# Side-chain changes in a minibinder against ACP phosphodiesterase

The starting design is an 85-residue minibinder that lays a helix and the edge of a sheet against ACP phosphodiesterase from Thermodesulfobacteriota. Every structure and binding effect here is a computed, presumably reasonable guess, not a measurement.

Target sequence, possibly a single domain: MNFLAHLFLADITRDSLIGQLLGDFVKGSALGKYSGDIQSAILFHRKIDSYCDAHPLTRVSRNRVGPRRRRFAGVIVDVAYDHFLAQNWHCFHPEPLSAFARRVYAVLRQDPTPLPARLDSVLPKMIAHDWLAGYLDLNNIAMALDRIAGRLSRGAPFLGSIVDIREHYVGMQNDFLSFFPDLIRFSKAYSRQSAAAPSHSS

Starting design: DDEEIEELVDEIAEEVEEYRRENPDAPEGSVLLEGFVTRGDGNYELEVSKSEGRFTVTATDSSGRSRRVTRRSLREALRILLAQL

This is the structural model for those sequences.
Amino acid sequence: MNFLAHLFLADITRDSLIGQLLGDFVKGSALGKYSGDIQSAILFHRKIDSYCDAHPLTRVSRNRVGPRRRRFAGVIVDVAYDHFLAQNWHCFHPEPLSAFARRVYAVLRQDPTPLPARLDSVLPKMIAHDWLAGYLDLNNIAMALDRIAGRLSRGAPFLGSIVDIREHYVGMQNDFLSFFPDLIRFSKAYSRQSAAAPSHSS
Amino acid sequence: DDEEIEELVDEIAEEVEEYRRENPDAPEGSVLLEGFVTRGDGNYELEVSKSEGRFTVTATDSSGRSRRVTRRSLREALRILLAQL
């Protein structure tokens, strides 16, 4: 899953929004630089992504990606699923997507957590250009995929990957709609377990 | 699966060699490739570097767990790493 899905799941579970974003940017031993709530949210982000990767329906979506870009299928599906979440937002959240995005941006803008350089560069752009609501527009999805390609040492095979989403649009959307309720249930159950198990088991 | 591994090895090794031809002055230990690999049910961030005549290949899964292999041969390092995924 990508930025919109992680922030949606953080919101409905009352998890740290900045911690869920940090999950894509904090690697290895850098986890120890963060406090309890932020560290817990980074770990929750990783549990969410591990659950997504192992789910049969996300595997079906990855297998729809053509052989030329099959190596990148995971990233393509992650971005595609944020588009499908935006497209079907009214099914999952009572707040309109634009209002959700504004509220989330306000919280993130005021968060004092020190950020790694890549997120410190990304977050102002996300807010200024309204990436979260922008995922509704498939052209913005294409630009998001091409930005990811531009960060790779060899991004050329990944360029134009929007074609894999467009060619398999209905199938991938159906996969998402069947998958996402499972992810919501998993995330709520994980959150309840973590809240019920304080720093000591007794 | 051996055929899938050899296809990935060929693809990744060619990308690294293209980068090296385009960047002959790349410093020791610098990143030669930063990419992605989908294999089985796993999605991995892949990194390749070279230092002191040895290639280090690292794969990091979505849980943040990393696997690392260091060898003189890039293709051997990739083959060993991908077999663990």

The binder's first helix lies along target Arg71 and Arg154. Its first strand hydrogen-bonds to the backbone of target Arg71 and Ser153, and sets Phe36 against a hydrophobic patch. The second strand and nearby loops reach target Lys27, Asp49, Asp53 and Arg59. Each candidate changes binder residues in the current lead, initially this design.

## 1. L33I/E34L

In the first strand, Leu33 grazes target Ser153, and Glu34 hydrogen-bonds to it through the backbone. There is reason to expect that L33I/E34L weakens binding, so the starting design stays. Ile33 packs against target Arg154 and Leu34 keeps the backbone bonds. Removing an acid near a basic surface may be the cost.

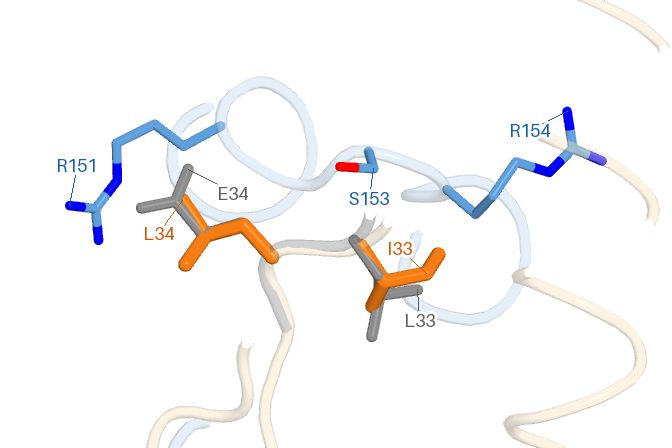
L33I/E34L by target Arg151, Ser153 and Arg154, with old side chains gray, new ones orange and target residues blue. Throughout, dashed lines are the polar contacts of just the one model drawn; only those that persist from model to model count as bonds in the text.

## 2. L8F/S62R

Leu8, in the first helix, rests on target Arg71, while loop residue Ser62 touches target Asp49 and hydrogen-bonds to Asp53. The predicted effect of L8F/S62R is strongly favorable, and it becomes the current lead. Phe8 covers target Arg70 as well as Arg71, and binder Arg62 forms salt bridges with target Asp49, Asp53 and Asp78. Binder Glu11 also gains a bridge to target Arg71. A broad ring against arginines and a positive charge among acids could both contribute.

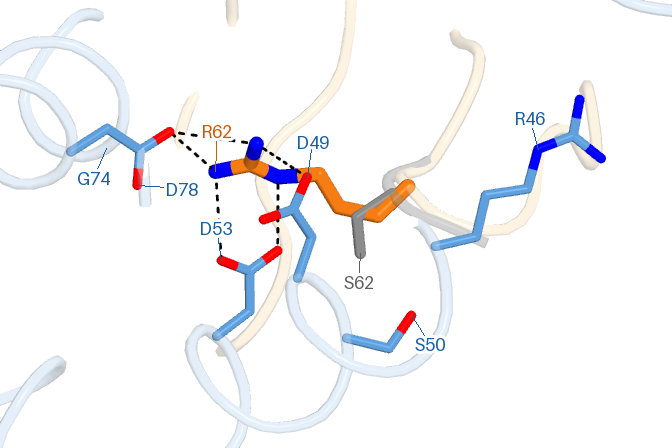
S62R among target Arg46, Asp49, Asp53 and Asp78.

## 3. Y19E/N43T

Tyr19, in the first helix, has no steady target contact, and Asn43, in the second strand, hydrogen-bonds to target Asp53. Relative to the current lead, predicted binding improves, and both changes carry forward. Glu19 adds a salt bridge to target Arg154, Thr43 bonds to target Asp53 through the backbone, and binder Thr38 settles against target Gly74. The added charge pair is a plausible source of the gain.

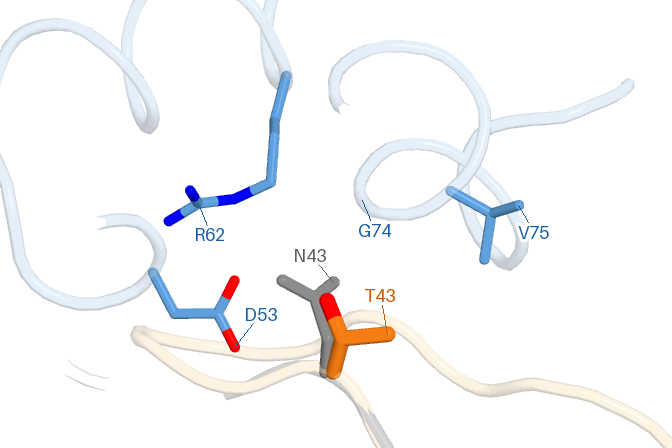
N43T near target Asp53, Gly74 and Val75.

## 4. E45H/R62A

Glu45, in the second strand, forms a salt bridge with target Lys27, and binder Arg62 sits in the target's aspartate cluster. E45H/R62A is expected to make binding much weaker, and is dropped. No reliable bound arrangement emerges, perhaps because neither replacement can sustain the old charge pairs.

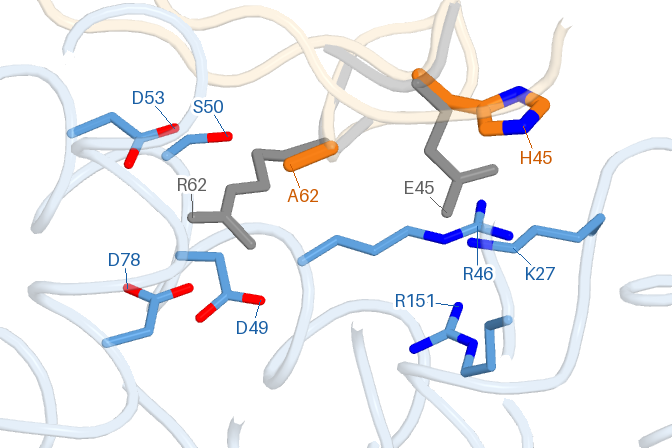
E45H/R62A laid onto the earlier design's pose, by target Lys27, Asp49, Asp53 and Asp78.

## 5. E34T/V37P

Glu34 pairs with the backbone of target Ser153, and Val37, further along the strand, leans on target Arg71. The modelled effect of E34T/V37P is severely detrimental, so the current lead stands. The candidate cannot be placed with confidence. Proline lacks a backbone NH and may distort the strand, though it is not tested alone.

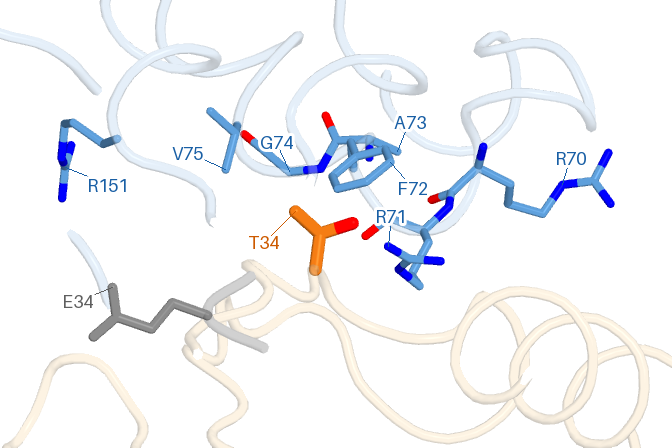
E34T laid onto the earlier design's pose, with target Arg71, Phe72 and Arg151.

## 6. F8L/D41S/L82F

Phe8 covers target Arg70 and Arg71, loop residue Asp41 touches target Ala54 and bridges to Arg59, and Leu82, in the second helix, has no steady contact. Predicted binding deteriorates sharply, and the changes are discarded. Leu8 and Ser41 only brush the target, Phe82 makes no lasting contact, and binder Val37 and Thr38 lose packing. The missing ring and charge probably matter most.

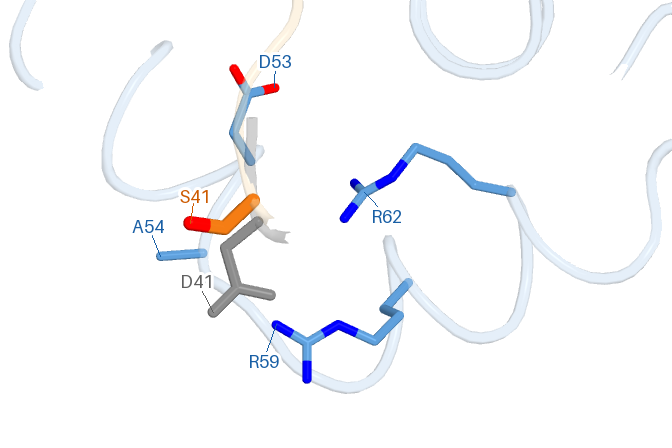
D41S by target Asp53, Ala54, Arg59 and Arg62.

## 7. E34N/T38L

Glu34 bonds to target Ser153, while Thr38, in the same strand, hydrogen-bonds to the backbone of target Arg71 and Gly74. There is reason to expect weaker binding from E34N/T38L, which is not kept. Asn34 adds hydrogen bonds around target Arg151 and Ser153. Leu38 packs on target Arg62 and Arg71 and keeps its backbone pairing, but has no hydroxyl to bond with. That loss may outweigh the additions, and binder positions 41 and 43 also lose contacts.

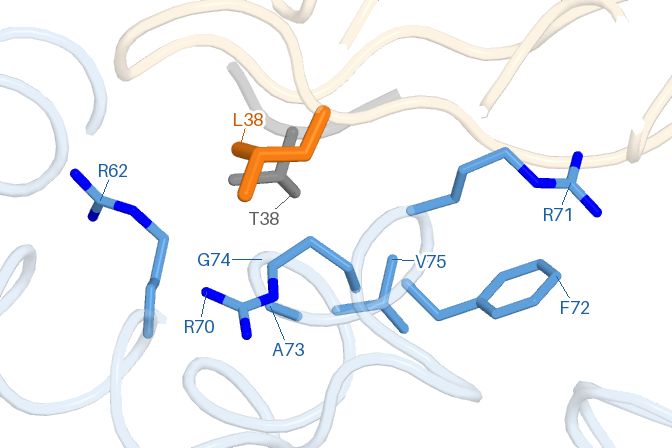
T38L among target Arg62, Arg71 and Gly74.

## 8. V37E/T43Y

Val37 rests on target Arg71, and Thr43 has a backbone hydrogen bond to target Asp53. The computed effect of V37E/T43Y is very detrimental, leaving the current lead in place. The model finds no dependable pose to explain it. Both changes replace compact, strand-favoring residues with longer ones, which might disturb the sheet or crowd the interface.

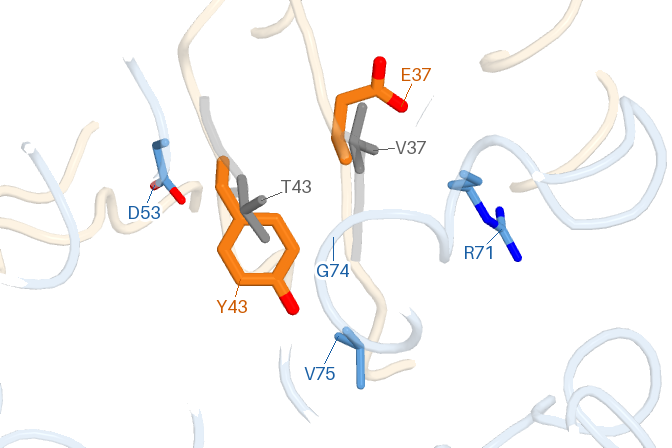
V37E/T43Y near target Asp53, Arg71, Gly74 and Val75.

## 9. T38D/R62A

Thr38 holds the target backbone at Arg71 and Gly74, and binder Arg62 bridges the target's aspartates. Against the current lead, predicted binding falls steeply, and the candidate is set aside. Its placement is uncertain. Aspartate normally cannot donate a hydrogen bond as threonine does, and alanine offers no charge, so both sites may suffer.

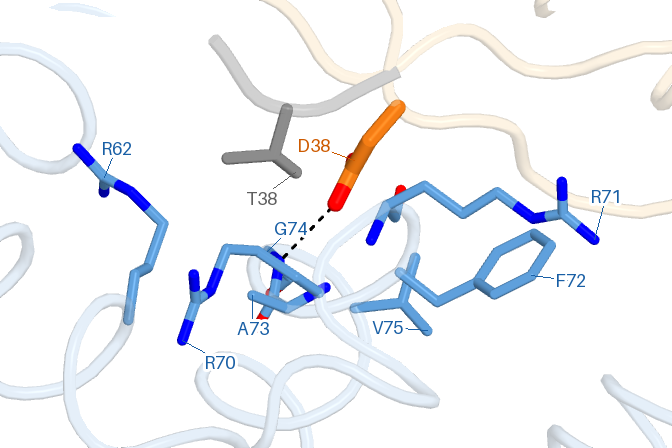
T38D by target Arg71, Ala73 and Gly74.

## 10. F8D/G42R

Phe8 lies over target Arg70 and Arg71, and Gly42, in the second strand, skims target Asp53. F8D/G42R is expected to weaken binding greatly, and is not adopted. Asp8 bridges to target Arg70 and still touches Arg71, while Arg42 hardly engages target Asp53. Binder Thr38 and Asp41 lose packing. A charge pair may be a poor substitute for the ring, or the backbone may need its glycine.

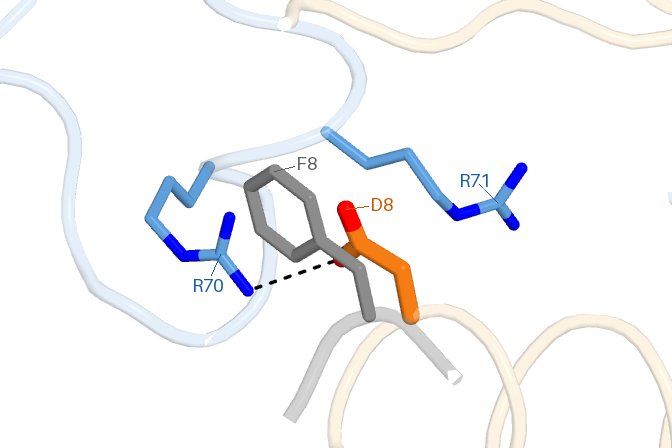
F8D against target Arg70 and Arg71.

## 11. E18Q/E22D

Glu18 and Glu22, in the first helix, both form salt bridges with target Arg154. The predicted effect of E18Q/E22D is roughly neutral, and the current lead is retained. Gln18 packs against that arginine and Asp22 keeps its bridge. With other acids nearby, the charge at position 18 appears dispensable.

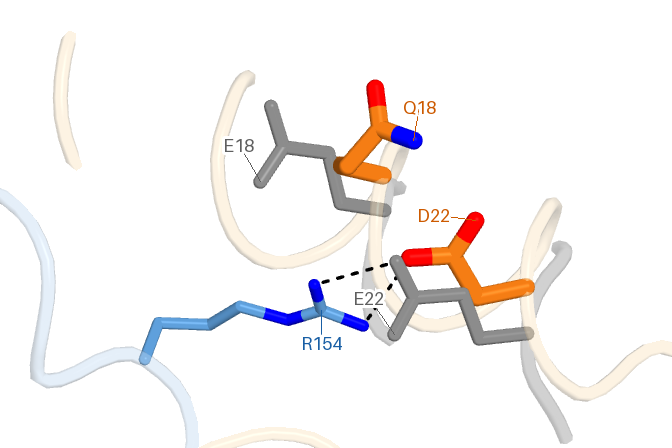
E18Q/E22D around target Arg154.

## 12. F8T/E11K/E15D

Along the first helix, Phe8 covers target Arg70 and Arg71, Glu11 and Glu15 bridge to Arg71, and Glu15 also touches target Arg154. Modelled binding deteriorates markedly, so none of the changes stays. Thr8 loses steady contact, Lys11 bonds to the backbone of target Pro67, and Asp15 preserves the old contacts. Losing the ring and reversing a charge beside arginines are the likely causes.

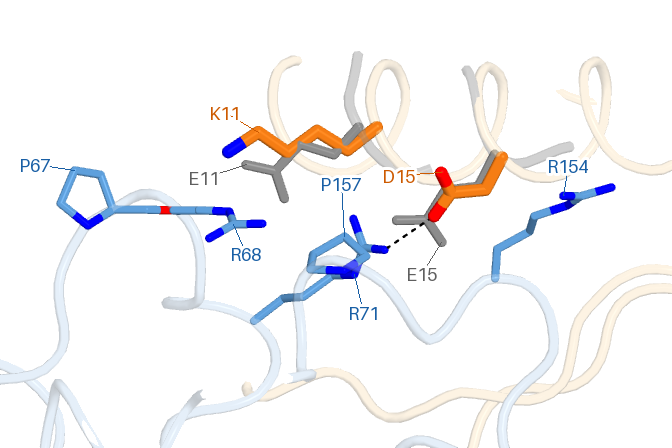
E11K/E15D near target Pro67, Arg71 and Arg154.

## 13. R20L/G35T/F36L

Arg20, in the first helix, has no steady contact, and Gly35, in the first strand, grazes target Leu152. Phe36 packs against target Phe72, Val75, Ile148 and Leu152, with a backbone bond to Arg71. There is reason to expect that R20L/G35T/F36L strengthens binding, and it becomes the current lead. Leu20 stays clear of the target, Thr35 hydrogen-bonds to target Arg71, and Leu36 keeps the hydrophobic contacts except Ile148. Threonine may also steady the strand, but no single change can be credited.

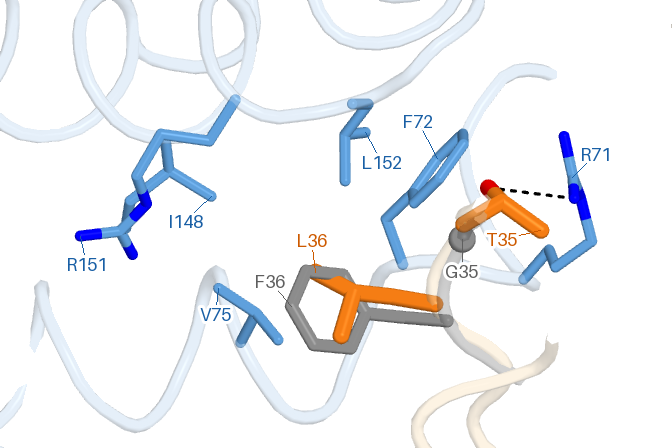
G35T/F36L with target Arg71, Phe72, Val75, Ile148 and Leu152.

## 14. E7D/E18L

In the first helix, Glu7 bridges to target Arg70 and Glu18 to target Arg154. The computed effect of E7D/E18L is about neutral, and the current lead holds. Asp7 has no stable contact and Leu18 only brushes target Arg154, suggesting that these outlying salt bridges contribute little.

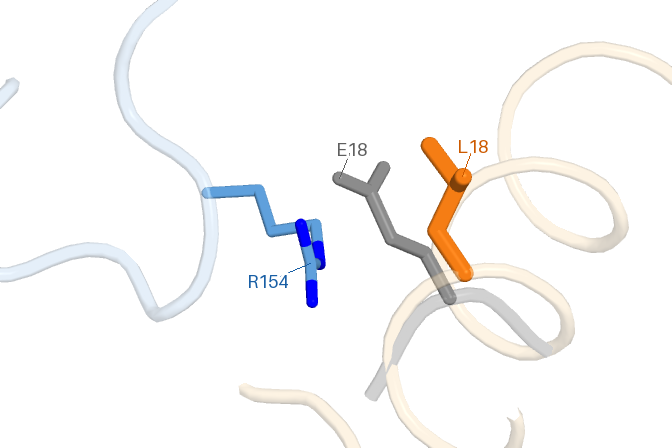
E18L beside target Arg154.

## 15. E15A/L36Q

Glu15 bridges to target Arg71 and touches Arg154, while Leu36 sits against target Phe72, Val75 and Leu152. Predicted binding worsens greatly, and the candidate is dropped. Ala15 has no steady contact. Gln36 makes a backbone bond to target Arg71 but packs only against Val75. A lost central charge and a polar group in a hydrophobic patch probably both count, despite a new bridge from binder Glu34 to target Lys27.

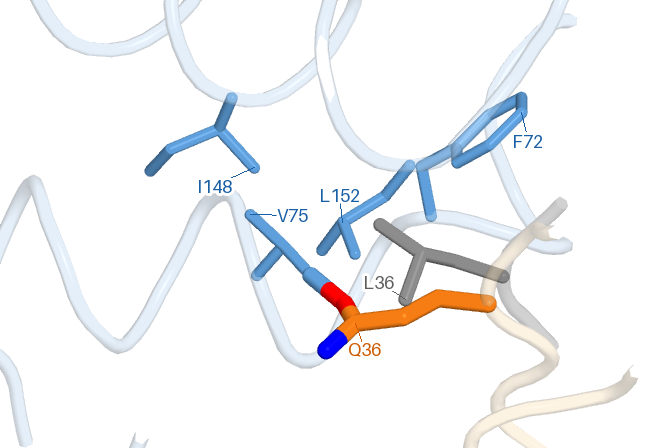
L36Q by target Phe72, Val75, Ile148 and Leu152.

## 16. E15D/G40R

Glu15 spans target Arg71 and Arg154, and loop residue Gly40 lightly touches target Arg59 and Arg62. E15D/G40R is expected to make binding weaker, and is not carried forward. Asp15 contacts target Arg154 but loses the Arg71 bridge, and Arg40 makes a backbone bond to target Arg62. Since Asp15 keeps that bridge in candidate 12, its shorter reach is an incomplete explanation, and a positive charge near target arginines may also hurt.

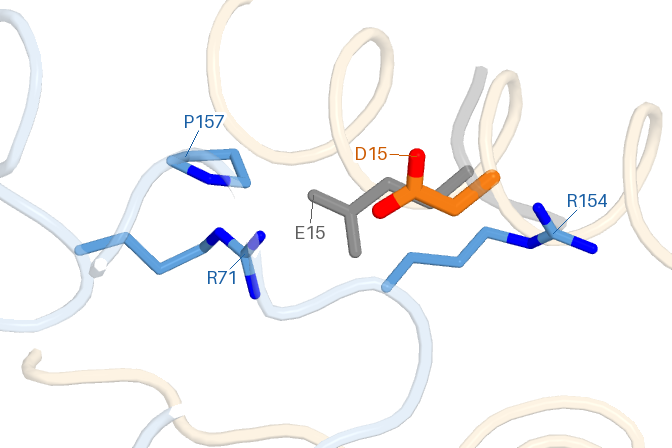
E15D among target Arg71, Arg154 and Pro157.

## 17. I12D/D41K

Ile12, in the first helix, packs against target Arg71, and Asp41 touches target Ala54 and bridges to target Arg59 and Arg62. The predicted effect of I12D/D41K is strongly detrimental, so the current lead remains. Lys41 scarcely contacts the target, plausibly repelled by its arginines. Asp12 bridges to target Arg71, but binder Glu15 and Thr35 lose their bonds to it.

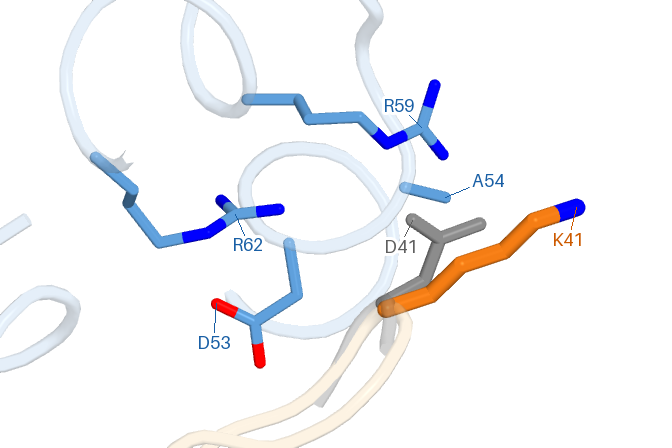
D41K by target Asp53, Ala54, Arg59 and Arg62.

## The final design

The best design overall is candidate 13, carrying L8F/Y19E/R20L/G35T/F36L/N43T/S62R. Its interface is modelled with confidence, and it is predicted to bind far better than the starting design.

Final sequence: DDEEIEEFVDEIAEEVEEELRENPDAPEGSVLLETLVTRGDGTYELEVSKSEGRFTVTATDRSGRSRRVTRRSLREALRILLAQL

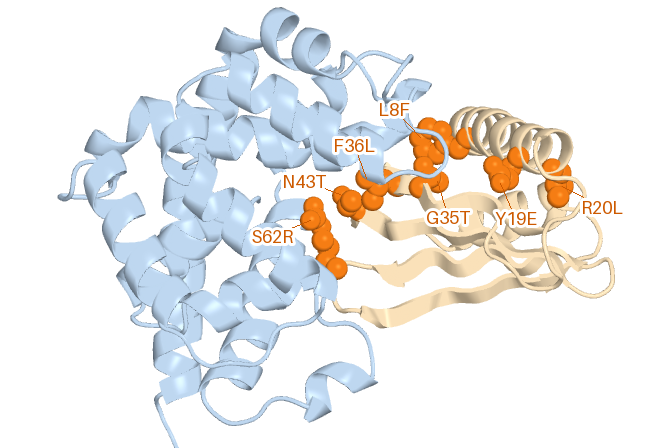
The final complex, with the target pale blue, the binder pale orange and side chains that differ from the start as orange spheres.

## What this target wants

Because changes come in groups, preferences at single positions are inferences. On the binder's first helix, the predictions favor an aromatic ring at 8 and a hydrophobic residue at 12, with glutamates at 11, 15 and 19 facing target Arg71 and Arg154. The charges at 7 and 18 seem optional.

In the first strand, they favor backbone pairing at 34 and 38, with glutamate retained at 34, threonines at 35 and 38, and valine at 37. Position 36 suits leucine or phenylalanine against the target's hydrophobic patch. Beyond that strand, they favor a compact residue at 43 and matched charges: binder Asp41 by target Arg59 and Arg62, binder Glu45 by target Lys27, and binder Arg62 among target Asp49, Asp53 and Asp78.

The predictions argue against positive charges at 11, 40 or 41, proline in the pairing strand, a polar residue at 36, and smaller side chains at 8 or 62. They also discourage trading hydrophobic packing on target Arg71 for another acid, even when a new salt bridge forms.